A phenylalanine sits on a loop of the target, a CAP-Gly domain-containing protein from Bilateria, with a lysine right beside it. The binder is a nanobody that meets this site mainly through its CDR3 loop. All structures and outcomes here are computed predictions, untested by experiment.

Target sequence: MGKYNPEEAARREAEKKREEEEEENAVKKIAVNDRCLVSVPGQPVRKGQVMYVGKTEFKPGWWVGIKYDEPMGKNDGTVAGKQYFSCAPKYGGFVKPIHVEVGDFPEDDDLGLDDEL

Starting nanobody: EVQLVESGGGLVQPGGSLRLSCAASGRTSNIKEMGWFRQAPGKGRELVASIDLDEGSTYYPDSVEGRFTISRDNAKRMVYLQMNSLRAEDTAVYYCAALDIFNGEVMEEYWGQGTQVTVSS

Predicted starting complex, target first:
Amino acid sequence: MGKYNPEEAARREAEKKREEEEEENAVKKIAVNDRCLVSVPGQPVRKGQVMYVGKTEFKPGWWVGIKYDEPMGKNDGTVAGKQYFSCAPKYGGFVKPIHVEVGDFPEDDDLGLDDEL
Amino acid sequence: EVQLVESGGGLVQPGGSLRLSCAASGRTSNIKEMGWFRQAPGKGRELVASIDLDEGSTYYPDSVEGRFTISRDNAKRMVYLQMNSLRAEDTAVYYCAALDIFNGEVMEEYWGQGTQVTVSS
Repeated sequence: MGKYNPEEAARREAEKKREEEEEENAVKKIAVNDRCLVSVPGQPVRKGQVMYVGKTEFKPGWWVGIKYDEPMGKNDGTVAGKQYFSCAPKYGGFVKPIHVEVGDFPEDDDLGLDDEL
Repeated sequence: EVQLVESGGGLVQPGGSLRLSCAASGRTSNIKEMGWFRQAPGKGRELVASIDLDEGSTYYPDSVEGRFTISRDNAKRMVYLQMNSLRAEDTAVYYCAALDIFNGEVMEEYWGQGTQVTVSS
């Protein structure tokens, strides 16, 4: 009976490879300085600019660093002691590429210089 | 809120060994990655080992590869760093760190207060 099932293991390996391909394809569409929407389950949709795309020292895999238009992030571009980009505190964040949609997402028109509260 | 407490630091001769421990407490359910960083006087913090708490995969930079081993005990909410073949260059304050990662987003990072490791004759 089997706790181990070769057919199940094969299906899981195929799924892992597909997920890796999806992540690589997603990251190819994202470039530094792109405007984007960030959609993470359980969080509001956030608008910002891509500041970093690449591998990181804090966790394997592809990551996207975002400077949000409002203080809806968690950091200032630094994670675990390494600076990947720079921004004001709470404006920076890191998310998996699948959460990032690049496109025509201009920063909202702002008549004042201290706009977001 | 997550609290991290390091222990096991001390004075050791070159070639010796130490085992560091990190106890995690509080709301640890979303902690997916833990690691050890070190900071020598006048330098920035340097990652020396990390471990994925779900899959157990580890990472080491070249400077410690083959000498340091990170391990975990999820039931006890502990992470360990076994440091072998210690050199003077390993002298630093060692910090345990945890990343709260949820749904593919880095949410928070937590740091311990550090434990001193001194390698000297």

Numbering runs sequentially along each chain, rather than by an antibody scheme. Headings and mutations refer to the binder.

## Gly104 and Glu105

What do p.Gly104Lys and p.Glu105Ser do to CDR3? Gly104 makes a backbone hydrogen bond with target Lys96, while Glu105 forms a salt bridge with target Arg46 and lies against Val40 and Val95.

The variant scores far below the starting design and has no reliable binding position. Crowding at 104 or the missing charge at 105 could be responsible.

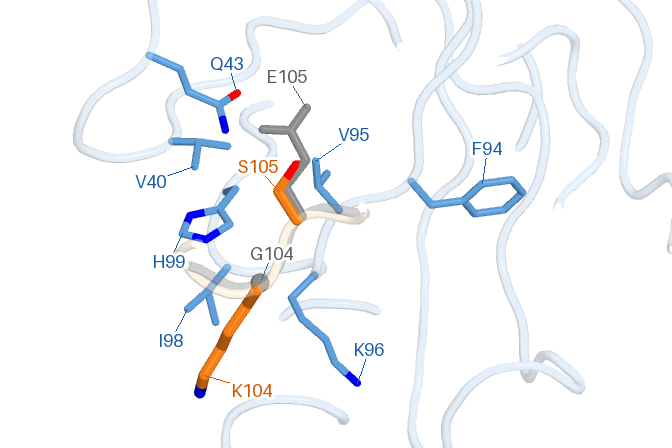
Mutations p.Gly104Lys and p.Glu105Ser near target Val95 and Lys96, with old side chains gray, new ones orange and target residues blue. The close-ups each come from a single predicted structure, whose polar contacts are dashed; some don't hold up in repeat predictions, and the text doesn't count them.

## Met107

Can p.Met107Tyr put a ring where methionine rests against target Lys74?

The predicted effect is negative. Tyrosine keeps that contact, but binder Ile101 loses target Trp63, suggesting that the stiffer side chain shifts the loop.

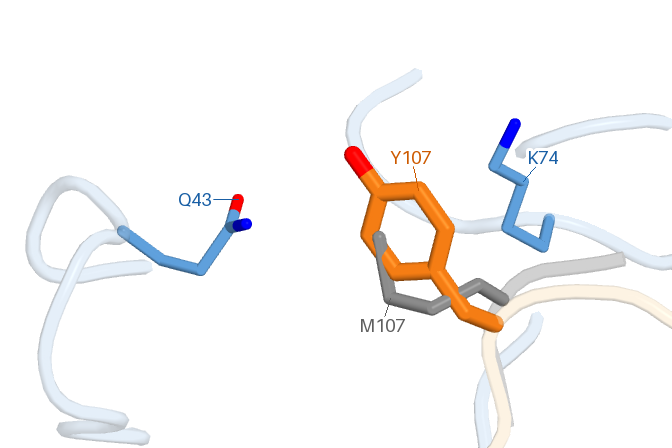
Mutation p.Met107Tyr near target Gln43 and Lys74.

## Leu99 and Gly104

How do p.Leu99Val and p.Gly104Ser fare? Leu99 touches target Phe58 and Val79, and Gly104 bonds to the backbone of target Lys96.

The pair is predicted to be very harmful, leaving the binder's placement uncertain. Valine may fall short of its partners, or serine may disturb a bend that needs glycine.

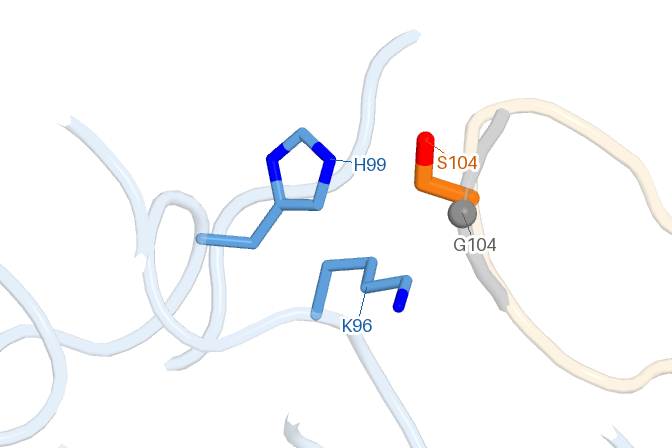
Mutation p.Gly104Ser near target Lys96 and His99.

## Nonpolar residues at 104 and 105

What if p.Gly104Val and p.Glu105Leu replace the residues facing target Lys96 and Arg46?

This is expected to be a much weaker binder, and no convincing complex emerges. Leucine cannot pair with arginine, and branched valine restricts the backbone, so either may contribute.

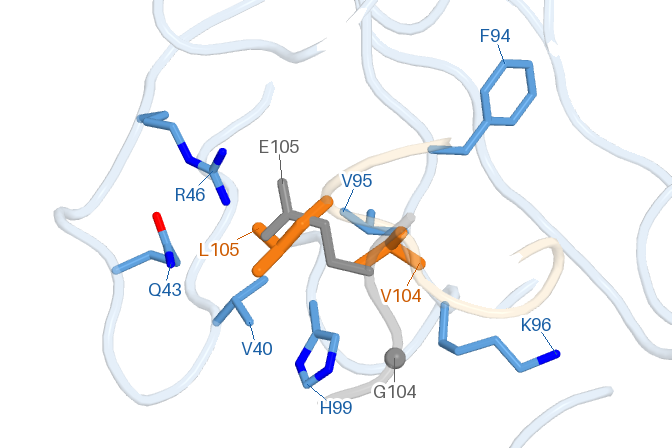
Mutations p.Gly104Val and p.Glu105Leu, overlaid on the earlier design's pose, near target Arg46 and Lys96.

## Met34 and Glu55

Do p.Met34Ala in CDR1 and p.Glu55Asp in CDR2 matter, when neither original residue steadily touches the target?

They are predicted to be harmless, with no gain either. The replacements also stay clear of the target, which probably explains this, although binder Glu105 loses touch with target Val40.

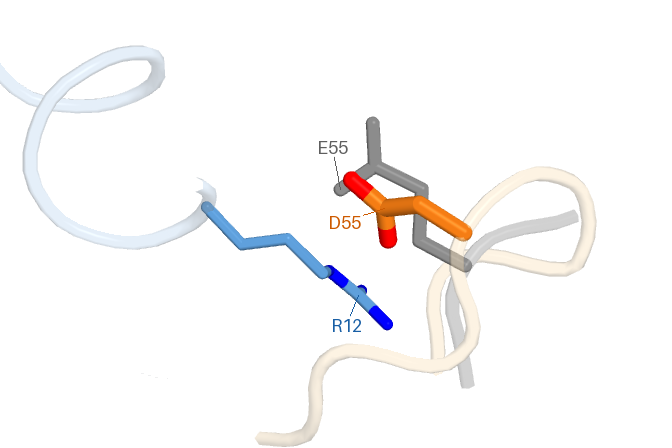
Mutation p.Glu55Asp near target Arg12.

## Asn103 and Met107

What follows from p.Asn103Ile with p.Met107Val? Asn103 rests on target Pro41 and hydrogen-bonds to its backbone, while its own backbone bonds to target His99. Met107 lies against target Lys74.

The variant scores below the starting design. Ile103 keeps the packing and the His99 bond but cannot hydrogen-bond to Pro41, and Val107 only grazes Lys74. Either loss could matter.

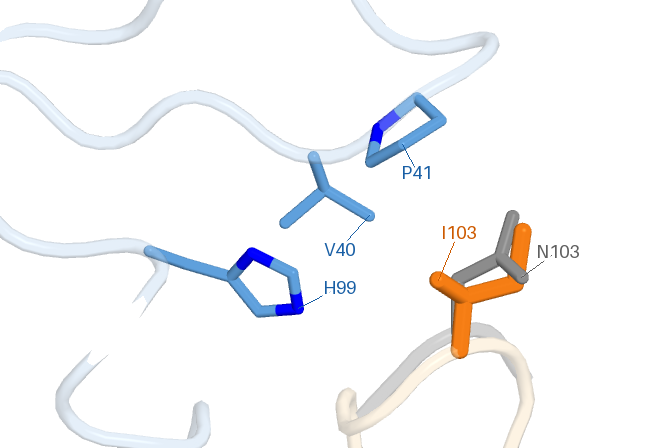
Mutation p.Asn103Ile near target Pro41 and His99.

## Glu33 and Ile101

How does the target take p.Glu33Val and p.Ile101Lys? Glu33, in CDR1, forms a salt bridge with target Lys59, and Ile101 touches both that lysine and target Trp63.

The predicted effect is strongly negative, with no dependable pose. Removing a negative charge and adding a positive one beside Lys59 plausibly causes repulsion.

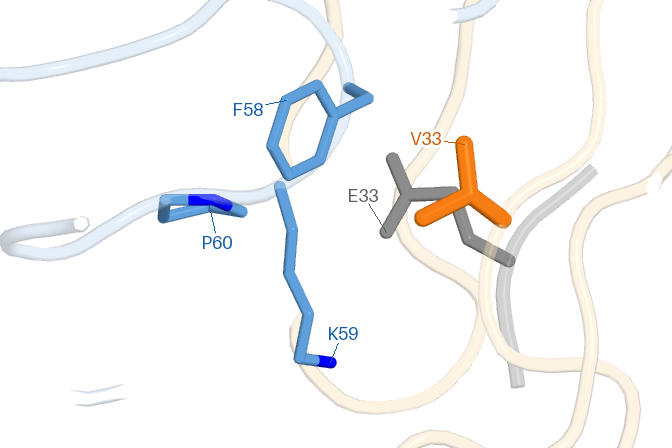
Mutation p.Glu33Val near target Phe58 and Lys59.

## Proline at 99, isoleucine at 104

Can CDR3 accommodate p.Leu99Pro and p.Gly104Ile, where it contacts target Phe58, Val79 and Lys96?

These mutations are expected to hurt badly, and the binder finds no clear position. Both limit backbone freedom, so the loop may lose its shape.

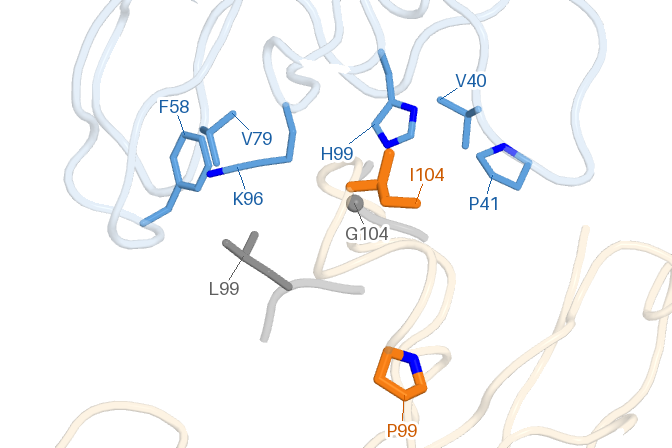
Mutations p.Leu99Pro and p.Gly104Ile with target Phe58, Val79 and Lys96.

## Asn103 and Gly104

What happens with p.Asn103Val and p.Gly104Leu, at neighbors that hydrogen-bond to target Pro41, His99 and Lys96?

The variant scores far below the starting design, and its docking is uncertain. Valine lacks asparagine's amide, and leucine may crowd a close backbone approach.

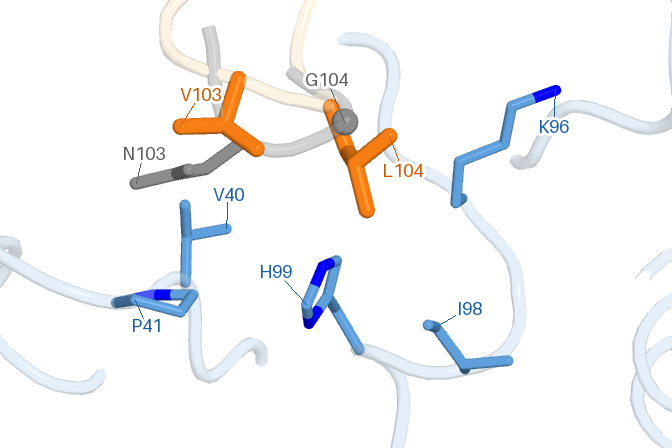
Mutations p.Asn103Val and p.Gly104Leu near target Pro41 and Lys96.

## Asn103

What does p.Asn103Gly do by itself, removing the side chain that packs against and bonds to target Pro41?

A weaker binder is expected. The backbone bond to target His99 survives, but both Pro41 interactions vanish, suggesting that the asparagine side chain contributes.

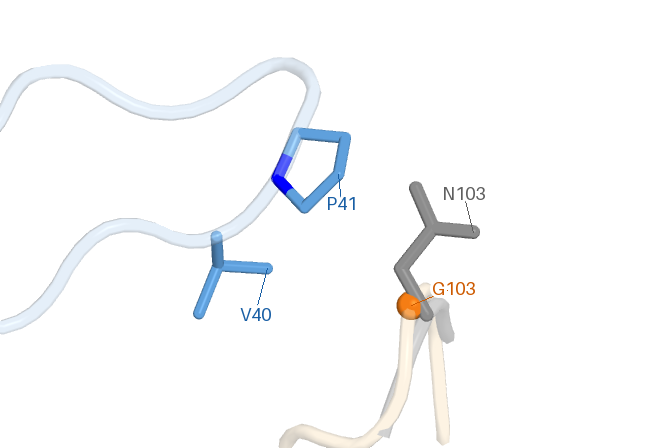
Mutation p.Asn103Gly near target Val40 and Pro41.

## Glu33 and Gly104

How about p.Glu33Asp and p.Gly104Phe, which shorten the acid paired with target Lys59 and add a ring by target Lys96?

The combination is predicted to be very harmful, giving no trustworthy complex. Aspartate keeps the charge, so the ring is the likelier cause, though neither is tried alone.

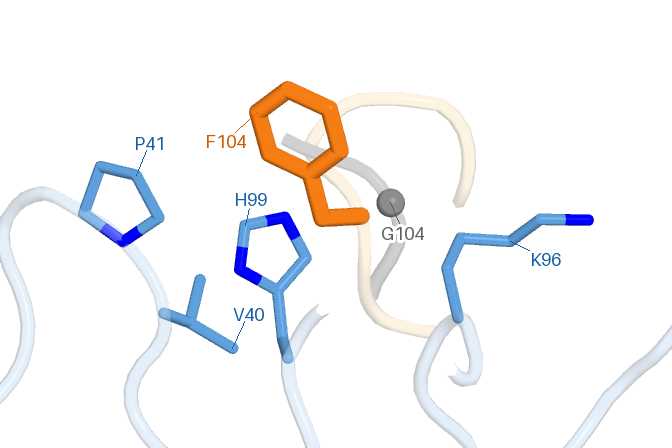
Mutation p.Gly104Phe near target Lys96 and His99.

## Flexible side chains at 103 and 104

Do p.Asn103Gln and p.Gly104Met suit the stretch bonded to target Pro41, His99 and Lys96?

The predicted effect is heavily negative, and the pose is unresolved. Glutamine retains an amide, which casts suspicion on replacing glycine, but its extra length could also interfere.

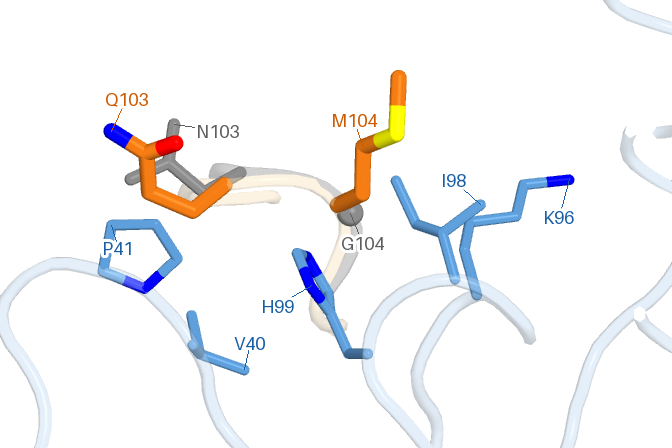
Mutations p.Asn103Gln and p.Gly104Met near target Pro41 and Lys96.

## Phe102 and Met107

What comes of p.Phe102Gly and p.Met107Leu? Phe102 just brushes target Val40, while Met107 rests on target Lys74.

The variant scores about level with the starting design. Gly102 makes no lasting contact, Leu107 hardly reaches Lys74, and binder Glu105 loses Val40. These contacts appear dispensable.

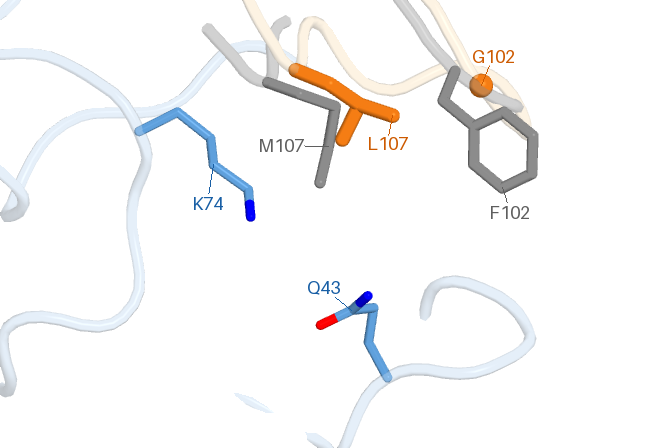
Mutations p.Phe102Gly and p.Met107Leu, with target Gln43 and Lys74.

## Glu55 and Leu99

What if p.Glu55Asp joins p.Leu99Phe? Glu55 has no steady partner, and Leu99 touches target Phe58 and Val79.

The pair is predicted to be helpful, and this becomes the best design so far. Phe99 keeps Phe58 and trades Val79 for target Ala80, Asp55 skims target Lys16, and binder Glu105 loses target Val40. Aromatic packing may help, since Asp55 brought no gain alongside Ala34, but neither mutation is isolated.

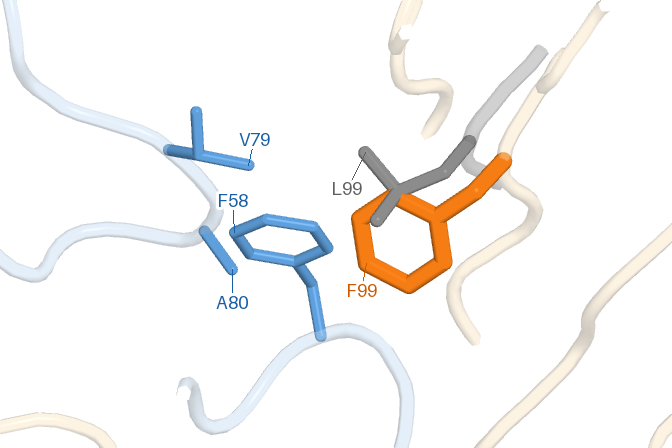
Mutation p.Leu99Phe near target Phe58, Val79 and Ala80.

## Glu105

Can p.Glu105Phe stand in for the glutamate that pairs with target Arg46 and touches Val95?

It scores far below the best design so far, with no credible pose. This spot probably needs the salt bridge, consistent with the serine and leucine variants, although ring bulk may add to the damage.

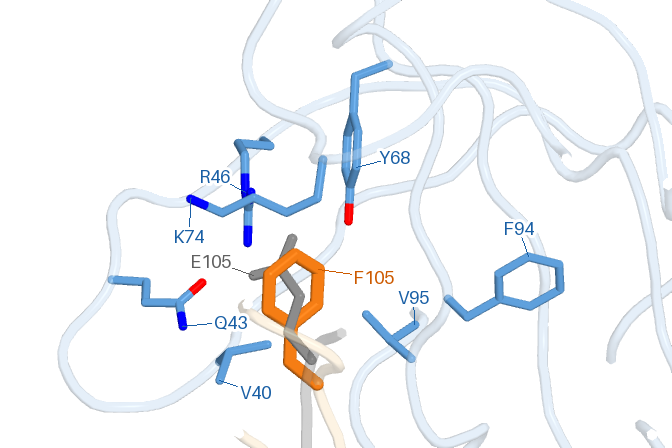
Mutation p.Glu105Phe near target Arg46 and Val95.

## Ser57

What does p.Ser57Glu do in CDR2, where serine lightly touches Lys16 on a target helix?

The predicted effect is neutral, so serine stays. Glu57 forms a salt bridge with Lys16, and binder Glu105 regains target Val40. Perhaps the new charge pair only repays the cost of displacing water.

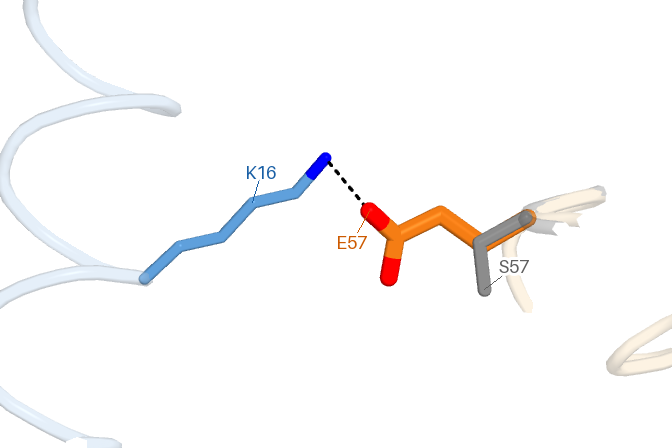
Mutation p.Ser57Glu near target Lys16.

## Asp52

What is the effect of p.Asp52Asn, which neutralizes a CDR2 residue salt-bridged to target Lys59?

A much weaker binder is expected. Asparagine scarcely contacts the lysine despite its similar shape, so the charge seems essential.

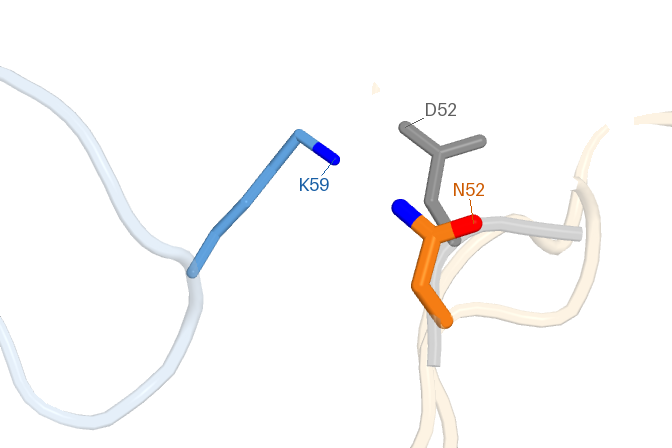
Mutation p.Asp52Asn near target Lys59.

## Glu33

And what of p.Glu33Gln, which neutralizes the other acid paired with target Lys59?

The predicted effect is positive, and Gln33 joins the best design so far. It still lies against Lys59, now with a hydrogen bond. With binder Asp52 supplying the charge, an amide may be easier to bury than another acid.

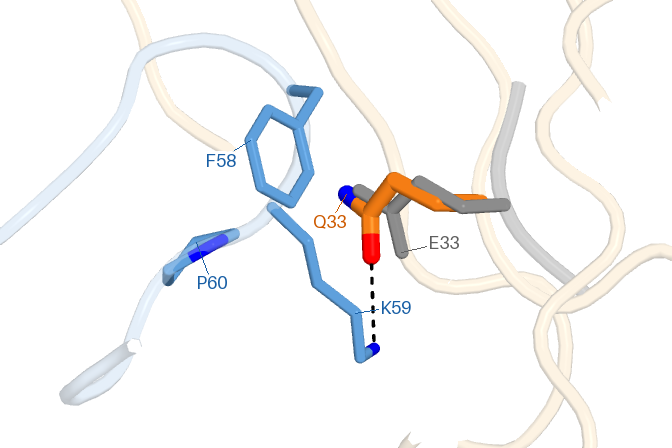
Mutation p.Glu33Gln near target Phe58 and Lys59.

## Phe99 and Val106

How do p.Phe99Leu and p.Val106Ile work together? Phe99 touches target Phe58 and Ala80. Val106 contacts target Phe58, Trp63 and Phe94, with a backbone hydrogen bond to Phe94.

The variant scores above the best design so far, and both mutations are kept. Leu99 retains Phe58 but not Ala80, while Ile106 exchanges Phe58 for target Val79 and keeps its other contacts. Binder Gln33 and Phe37 now pack against Phe58, and Gln33 also bonds to its backbone. The pair may let that ring settle more snugly, though their separate shares are unknown.

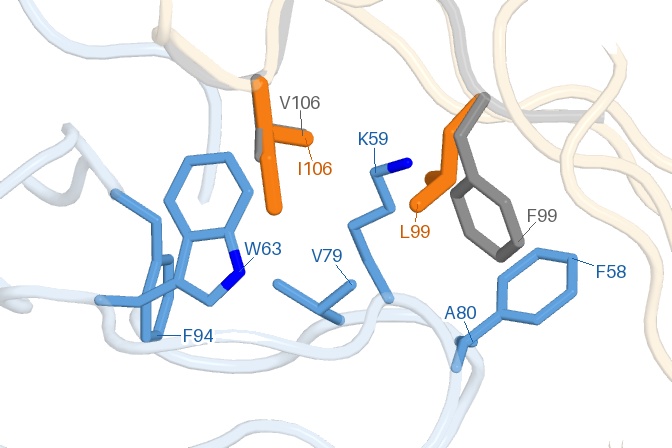
Mutations p.Phe99Leu and p.Val106Ile near target Phe58, Trp63, Val79 and Phe94.

## What the target wants

The overall best design carries p.Glu33Gln, p.Glu55Asp and p.Val106Ile, with leucine restored at 99. It scores far above the start, and its predicted interface is confident.

Final nanobody: EVQLVESGGGLVQPGGSLRLSCAASGRTSNIKQMGWFRQAPGKGRELVASIDLDDGSTYYPDSVEGRFTISRDNAKRMVYLQMNSLRAEDTAVYYCAALDIFNGEIMEEYWGQGTQVTVSS

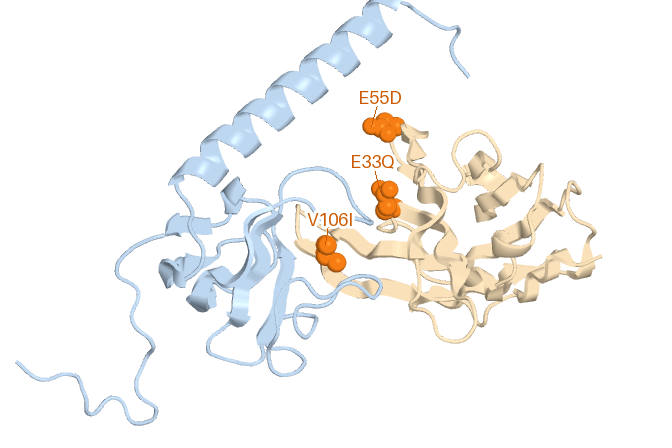
The final complex, with the target pale blue, the binder pale orange and side chains that differ from the start as orange spheres.

The predictions favor a largely nonpolar pocket around target Phe58, lined by binder Phe37, Leu47, Ser50, Ala97 and Leu99. They also favor binder Ile101 and Ile106 against target Trp63, with Ile106 reaching Val79 and Phe94.

The preferred polar partners are specific: binder Asp52 and neutral Gln33 for target Lys59, binder Glu105 for target Arg46, and binder Asn103 for target Pro41. Binder Asp55 and Ser57 end up bonded to target Lys16, though an extra acid at 57 brings no predicted gain.

Glycine is the safest choice at binder position 104, since every replacement scores far lower, albeit always alongside another mutation. The predictions also argue against removing the acids at 52 and 105, putting tyrosine at 107, or combining valine at 33 with lysine at 101.